Side-chain edits in a minibinder against the DNA mismatch endonuclease Vsr

The target, the bacterial DNA mismatch endonuclease Vsr, is modelled with this sequence: MGAVRGSGNRTTELRLKMALVRSGVRGWTANRSDLPGKPDFYFESARLAVFVDGCFWHGCGKCGHIPKTHQEFWATKIERNRNRHKKVSKLLKIERIRLLRFWEHQLRDDLHRCVRQIVMRLPSK

The starting design is a minibinder of 64 residues: GSNVELLERNRGEFIQALYEQFGRDYGVDISDPANAAAMARLMARAREDFEDFYEDLKRDDAAQ

Here is the predicted structure of the unmutated complex.
Amino acid sequence: MGAVRGSGNRTTELRLKMALVRSGVRGWTANRSDLPGKPDFYFESARLAVFVDGCFWHGCGKCGHIPKTHQEFWATKIERNRNRHKKVSKLLKIERIRLLRFWEHQLRDDLHRCVRQIVMRLPSK
Amino acid sequence: GSNVELLERNRGEFIQALYEQFGRDYGVDISDPANAAAMARLMARAREDFEDFYEDLKRDDAAQ
Repeated sequence: MGAVRGSGNRTTELRLKMALVRSGVRGWTANRSDLPGKPDFYFESARLAVFVDGCFWHGCGKCGHIPKTHQEFWATKIERNRNRHKKVSKLLKIERIRLLRFWEHQLRDDLHRCVRQIVMRLPSK
Repeated sequence: GSNVELLERNRGEFIQALYEQFGRDYGVDISDPANAAAMARLMARAREDFEDFYEDLKRDDAAQ
């Protein structure tokens, strides 16, 4: 009984994936649904989980255009998202997995900086 | 749960809001017919993004 991975924005995931390839960054696997929070990328030897969050659905403070309709849905979704992030962070820490989160707009606006932040967390060769 | 039903019943509304957000994010005036190709791409992306989120929401509700 396997759930098909239906999470993650494919365009945003592909954008970061291509940037990692272009920068020669190796050692990652994508869409690790077997790990807490189902990280979009995981670097095994560095024990680093990377998450990309969509700005619209997750209520990014910078992009900040939460629709005025369905306010109860949005309030509940934001609170659930905050709690899920805390739970995932705790679970990853128990497994000694480090995490790094990017908003979609960070990848859109400065992809190289996002790659640099990942590289900074990888072991030196 | 009720949020899954909310998204199902209001699919068009959420896709439209997402599409409008993408227009702002990528600097595309979605009211200008000269941008028709870009608008079509943003709408296709909005639909895809909605479906990805909708599937995630179903999983989050099941995990409650």

The site on the target combines helices and loops. The helices supply the aromatic residues F56, W57, F73 and W74, along with charged residues such as R10, K77, R80, R84, E104 and R108. The loops contribute the amino-terminal stretch and C63, H65, P67 and H70. No experiment stands behind the structures or binding outcomes described here; all are predictions. Every edit is made in the binder, and each mutant is compared with the parent, meaning the best design up to that point.

The first mutant carries L6->Q in helix 1. The starting design cannot be placed reliably on the target, so no partners can be assigned to its leucine. In essence, the edit pushes predicted binding downward. The mutant's placement is also uncertain, leaving no contacts to explain the cost of this more polar side chain.

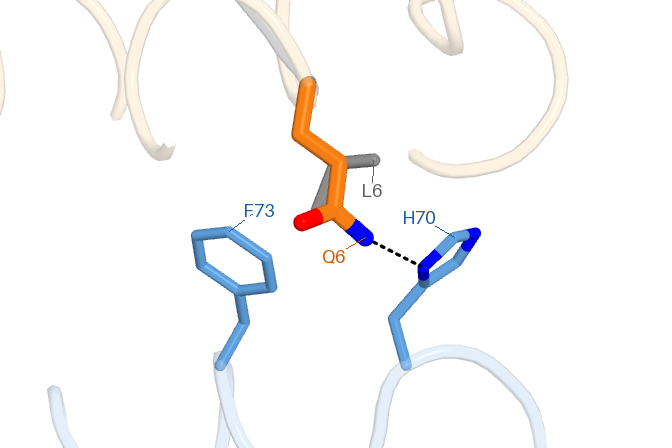
Binder edit L6->Q near target H70 and F73, with the old binder laid onto the new pose, the old side chain in gray, the new one in orange and target residues in blue. Here and below, any dashes link polar atoms that lie close in one sampled model; the discussion ignores those that don't recur across predictions.

F14->Q exchanges an aromatic ring in helix 1, whose partners are likewise unresolved, for a polar amide. Computationally, this mutant compares unfavorably with the parent. It has no dependable pose, so a loss of useful hydrophobic surface is only a possible explanation.

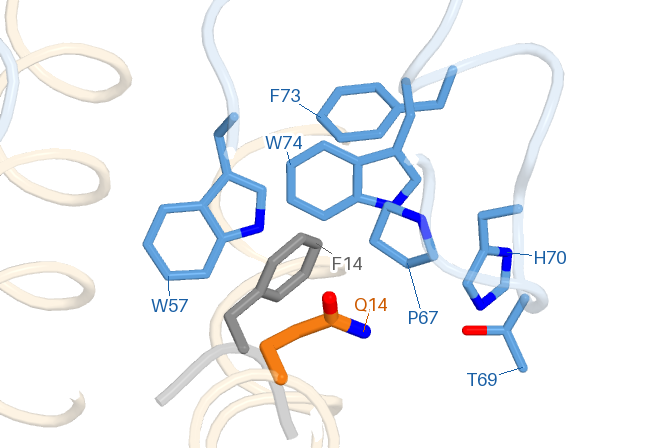
Binder edit F14->Q with target W57, P67, T69, H70, F73 and W74.

F14->L/R24->L puts leucine at two helix 1 positions without known partners, removing a ring and a positive charge. With these edits, the binder is predicted to hold the target less tightly. Its position remains undefined, and the effects of the two edits cannot be separated.

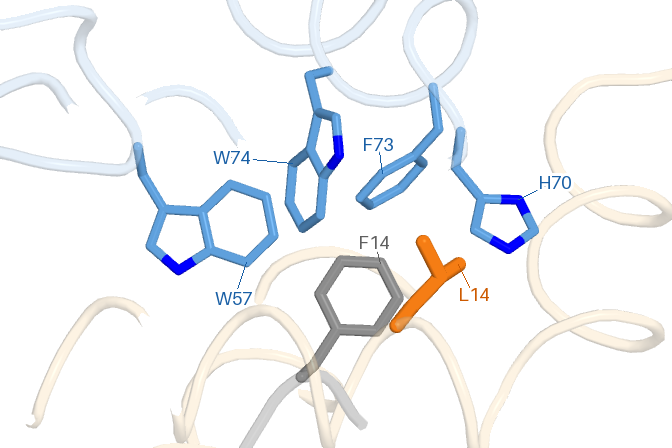
Binder edit F14->L beside target W57, H70, F73 and W74.

D25->Y replaces a helix 1 aspartate, again of unknown contacts, with a large aromatic residue bearing a hydroxyl. The edit leaves predicted binding basically where it was. No reliable complex emerges, and the tyrosine is not retained.

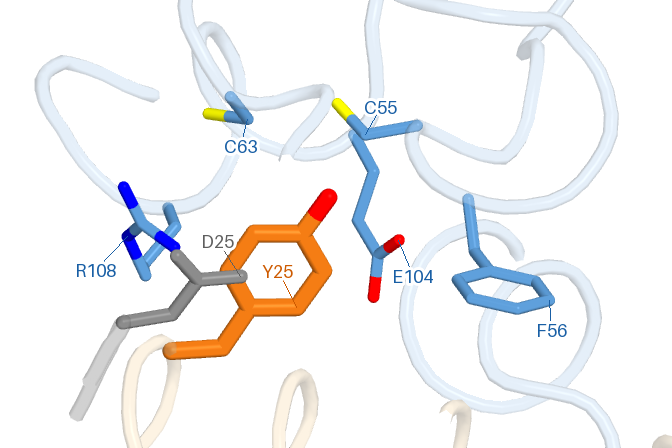
Binder edit D25->Y with target C55, F56, C63, E104 and R108.

In helix 2, D49->E lengthens an acidic side chain that has no assignable partner in the parent. In the computed comparison, the mutant binds less favorably than the parent. Since the charge is unchanged, reach or geometry may matter, but the pose is too uncertain to show how.

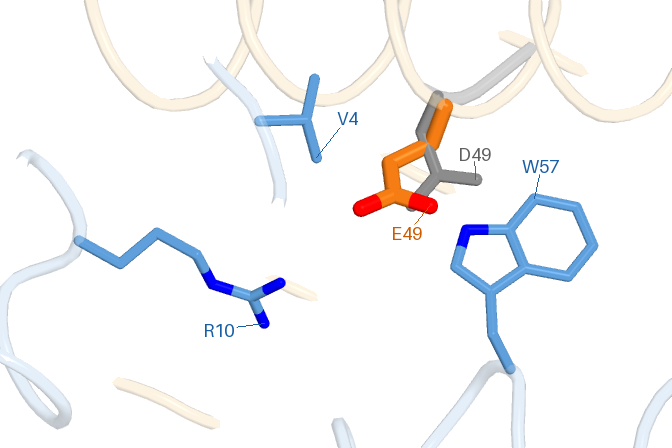
Binder edit D49->E near target V4, R10 and W57, with the old binder overlaid on the new pose.

E13->H substitutes an imidazole ring for a helix 1 carboxylate whose surroundings are undetermined. With this edit, the modelled binder appears to bind less tightly. It too lacks a settled position, so the cause is unclear, and the starting design remains the parent.

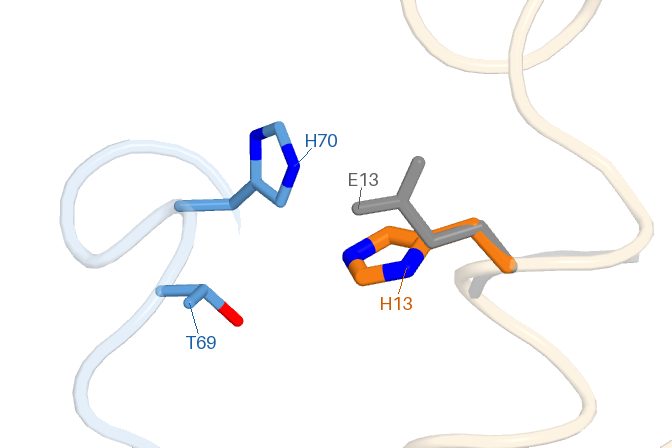
Binder edit E13->H near target T69 and H70, with the old binder overlaid on the new pose.

Q21->Y/F53->M alters a glutamine in helix 1 and a phenylalanine in helix 2, neither with established contacts. Together, the edits push predicted binding sharply upward, and this mutant becomes the parent. The complex is now well defined. Binder Y21 lies against target F56 and H65 and forms a hydrogen bond to the backbone of target C63, while binder M53 nestles among target W57, F73, W74 and K77. Tyrosine offers both a packing face and a polar tip, and flexible methionine may fit between the target's rings more readily than phenylalanine. Either edit, or both, could account for the gain.

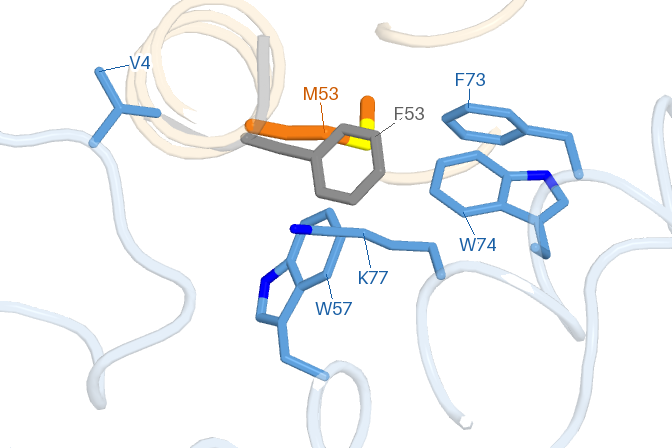
Binder edit F53->M among target V4, W57, F73, W74 and K77, with the old binder overlaid on the new pose.

D60->E extends a helix 2 aspartate that forms a salt bridge with target R80. Computationally, the mutant binds comparably to the parent, which stays in place. The glutamate reaches target R84 as well as R80, but the added attraction may be offset by the cost of ordering a longer side chain.

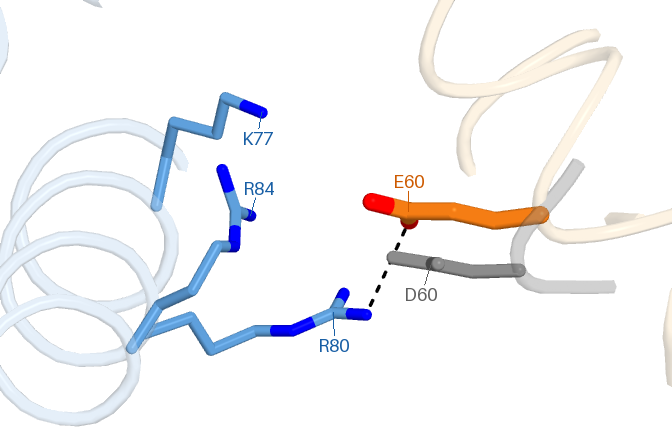
Binder edit D60->E with target K77, R80 and R84.

The next mutant is F14->V/E51->F. In the parent, binder F14 rests against target H70, F73 and W74, whereas binder E51, in helix 2, makes no persistent contact with the target. With these edits, the binder is expected to bind far less tightly, and it can no longer be placed with confidence. Valine is short and favors helices poorly, so it plausibly fails to stand in for the ring, although the new phenylalanine may also contribute.

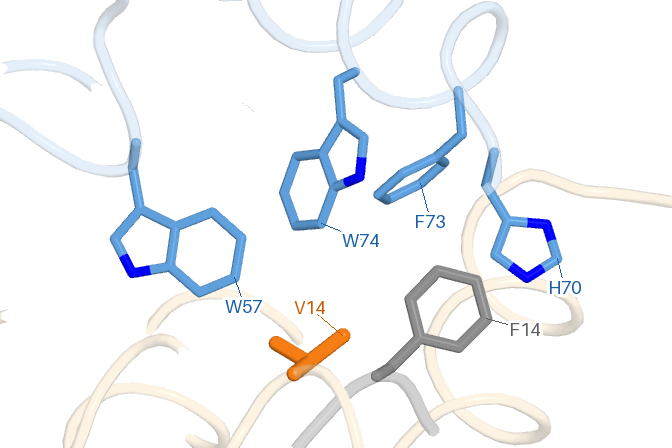
Binder edit F14->V with target W57, H70, F73 and W74.

F22->V shortens a helix 1 residue that only grazes target W57. The edit moves predicted binding downward. The valine has no lasting target contact, and although binder Y21 gains a hydrogen bond to the backbone of target F56, hydrogen bonds are lost from binder Y26 to target E104 and from binder D49 to target W57. The phenylalanine may therefore act indirectly, supporting the arrangement of other interface residues.

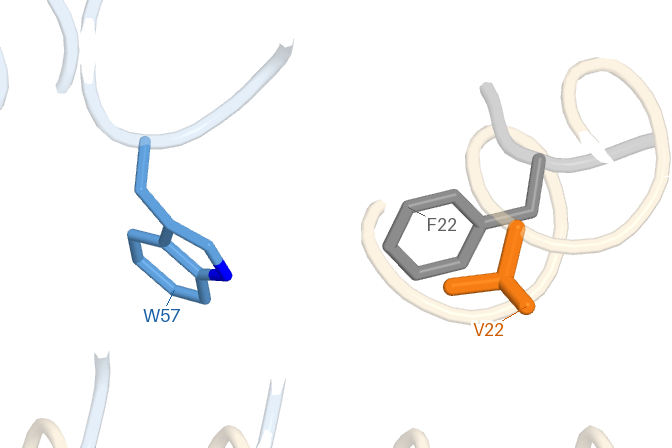
Binder edit F22->V next to target W57.

D56->K reverses the charge of a helix 2 residue that forms salt bridges with target K77 and R84. By computation, this mutant compares very unfavorably with the parent. The lysine touches target A3 and V4 but brings its positive charge close to target R84, and binder D60 loses its salt bridge to target R80. New contacts from binder N10 to target H70 and from binder Y21 to the backbone of target F56 do not compensate. The likely cause is that repulsion replaces attraction at a basic patch.

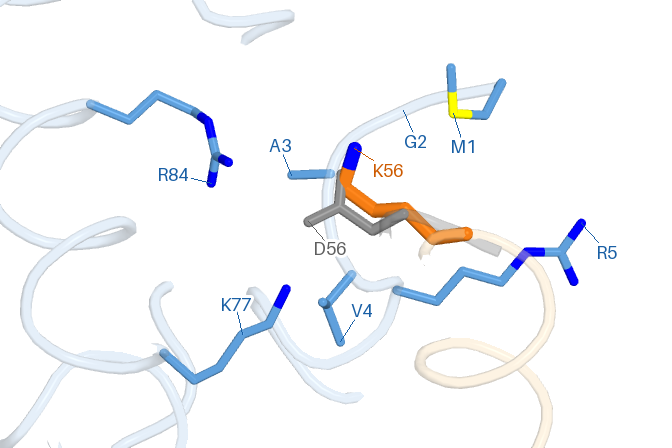
Binder edit D56->K with target M1 through R5, K77 and R84.

M53->S places a small polar residue where the binder's methionine contacts target W57, F73, W74 and K77. With this edit, the binder is predicted to bind much less tightly. The serine retains only target W57, touching it and forming a hydrogen bond, and the binder shifts. Binder L6, E13 and F14 pick up contacts with target H70, T69 and W57, respectively, while binder A17, L18 and Y26 lose theirs with target P67, W74 and E104. A hydrogen bond seems a poor substitute for a pliable nonpolar chain filling this space.

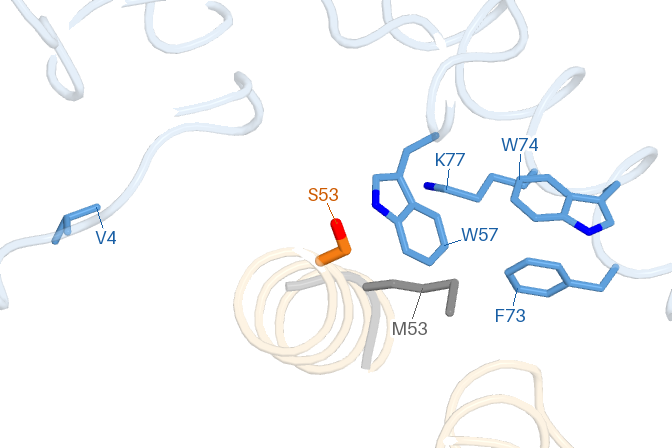
Binder edit M53->S among target V4, W57, F73, W74 and K77.

L57->V trims a helix 2 leucine that leans on target F73. The edit pushes predicted binding upward and is carried forward alongside Q21->Y/F53->M. The valine leans on the same target ring, so the contacts do not explain the gain, though a more compact side chain may fit there more comfortably.

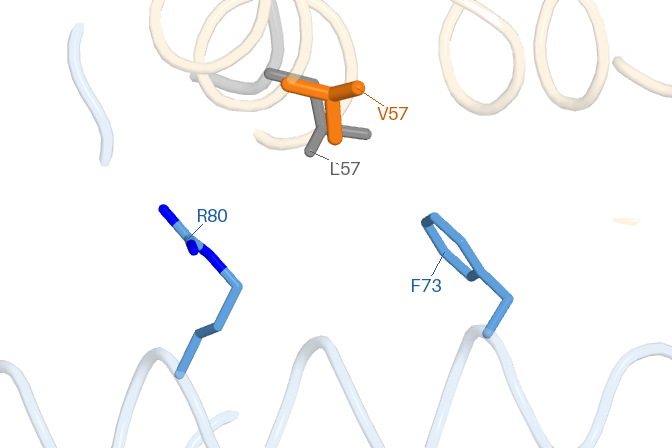
Binder edit L57->V with target F73 and R80.

L18->F/D49->W enlarges a residue in each helix. Binder L18 sits against target F56, W57 and W74, and binder D49 both touches target W57 and forms a hydrogen bond with it. Computationally, the mutant binds far less favorably than the parent. The phenylalanine keeps the leucine's partners, while the new tryptophan meets target F56 and W57 and makes its hydrogen bond to target S7 instead. Binder D25 moves away from the like charge of target E104, but hydrogen bonds disappear from binder Y21 to the backbone of target C63 and from binder Y26 to target E104. The combined bulk may crowd the interface.

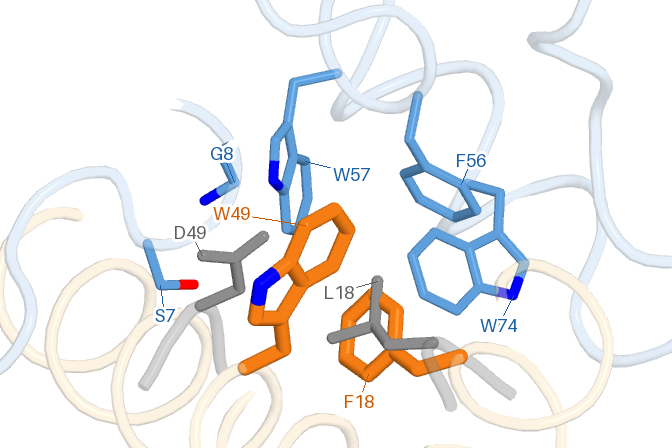
Binder edits L18->F/D49->W with target S7, G8, F56, W57 and W74.

L18->F alone replaces the same leucine facing target F56, W57 and W74. With this edit, the modelled binder appears to bind less tightly. The ring keeps those neighbors, but binder D49 trades its hydrogen bond to target W57 for contact with target N9, binder D56 comes against target W57, and binder D25 and Y26 ease away from target E104. Leucine seems the better size for this space. The decline is milder than in the double mutant, suggesting that D49->W adds a penalty in that combination.

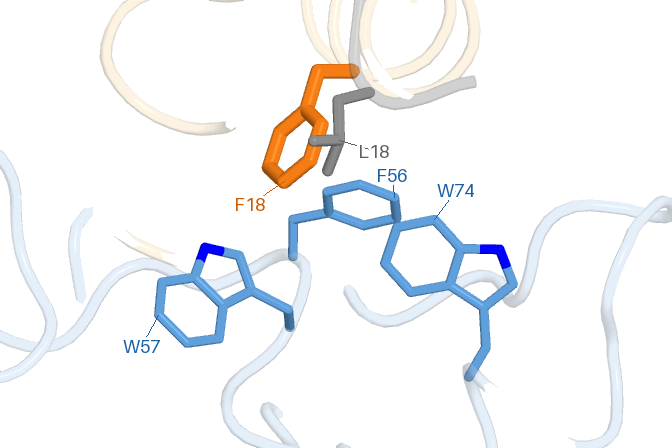
Binder edit L18->F facing target F56, W57 and W74.

D60->E is now made in the parent containing V57, where the aspartate still pairs with target R80. The edit again moves predicted binding essentially nowhere and is not kept. The glutamate forms salt bridges with target K77, R80 and R84, and binder V57 gains contact with target K77. Extra ion pairs may bring little here because water competes for the same charged groups.

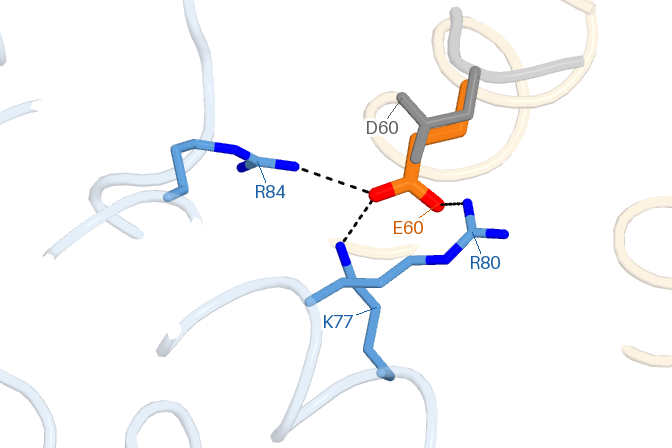
Binder edit D60->E beside target K77, R80 and R84.

F14->R/L18->A introduces a charge at one helix 1 position and shortens the side chain at another. In the parent, binder F14 meets target H70, F73 and W74, and binder L18 meets target F56, W57 and W74. Computationally, the mutant binds much less favorably than the parent, and its placement becomes unreliable. Loss of nonpolar surface opposite the target's rings is the likely cause, but neither edit can be singled out.

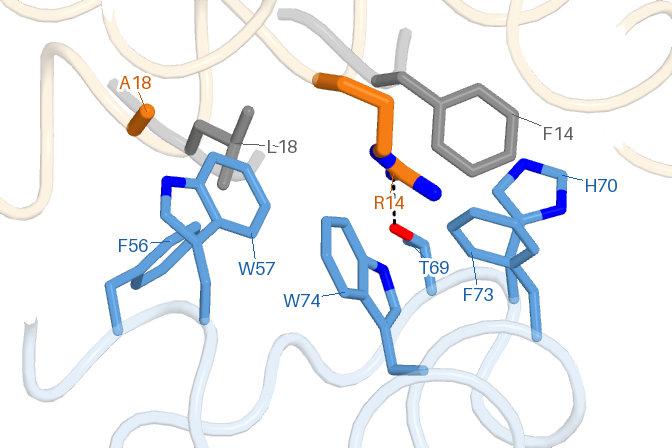
Binder edits F14->R/L18->A with target F56, W57, T69, H70, F73 and W74.

D25->F replaces a helix 1 carboxylate that forms a salt bridge with target R108 and lies near the negative charge of target E104. With this edit, the binder is predicted to bind more tightly, and it becomes the parent. The ring settles against target C55, C63, E104, H105 and R108, and the residue's backbone forms a hydrogen bond with target R108. Binder R24 gains a hydrogen bond to target H65, while binder Y26 loses its packing against target E104. Broader packing and relief of repulsion probably outweigh the lost salt bridge. The similar D25->Y makes no clear difference in the starting design, perhaps because a ring helps only once the binder is well seated, or because the hydroxyl is a poor fit.

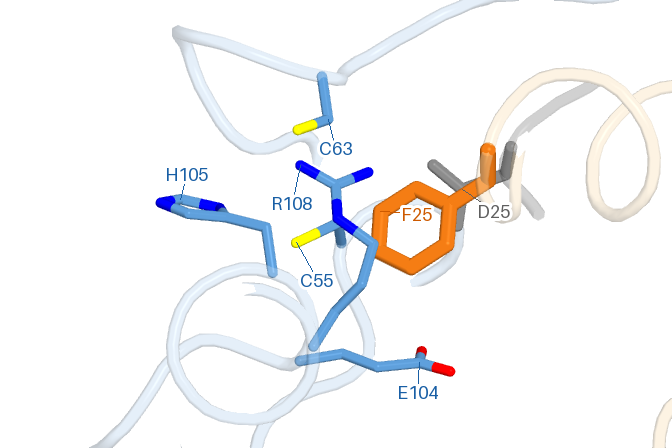
Binder edit D25->F with target C55, C63, E104, H105 and R108.

The best design overall carries Q21->Y/D25->F/F53->M/L57->V, has a confidently modelled interface and is predicted to bind far better than the starting design. Its sequence is: GSNVELLERNRGEFIQALYEYFGRFYGVDISDPANAAAMARLMARAREDFEDMYEDVKRDDAAQ

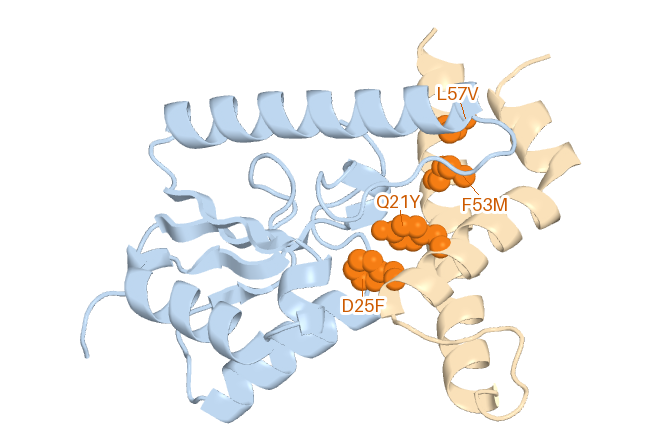
The whole final complex, with the target in pale blue, the binder in pale orange and the side chains that differ from the starting design as orange spheres.

The predictions favor a binder that covers target F56, W57, F73 and W74 with nonpolar side chains of matching size. On the binder, that means phenylalanine at 14, leucine rather than a ring at 18, flexible methionine at 53 and compact valine at 57. Further along helix 1, they favor aromatic residues: Y21, tested only together with M53, against target F56 and H65; F22 as a likely support; and F25 beside target E104 and R108. In helix 2, they favor a short aspartate at binder position 49, hydrogen bonded to target W57, and acidic residues opposite target K77, R80 and R84, with aspartate at binder position 56 and either acid at 60. The changes to avoid in the binder are a positive charge at 56, small or polar replacements at 14 and 53, and added bulk at 18 and 49.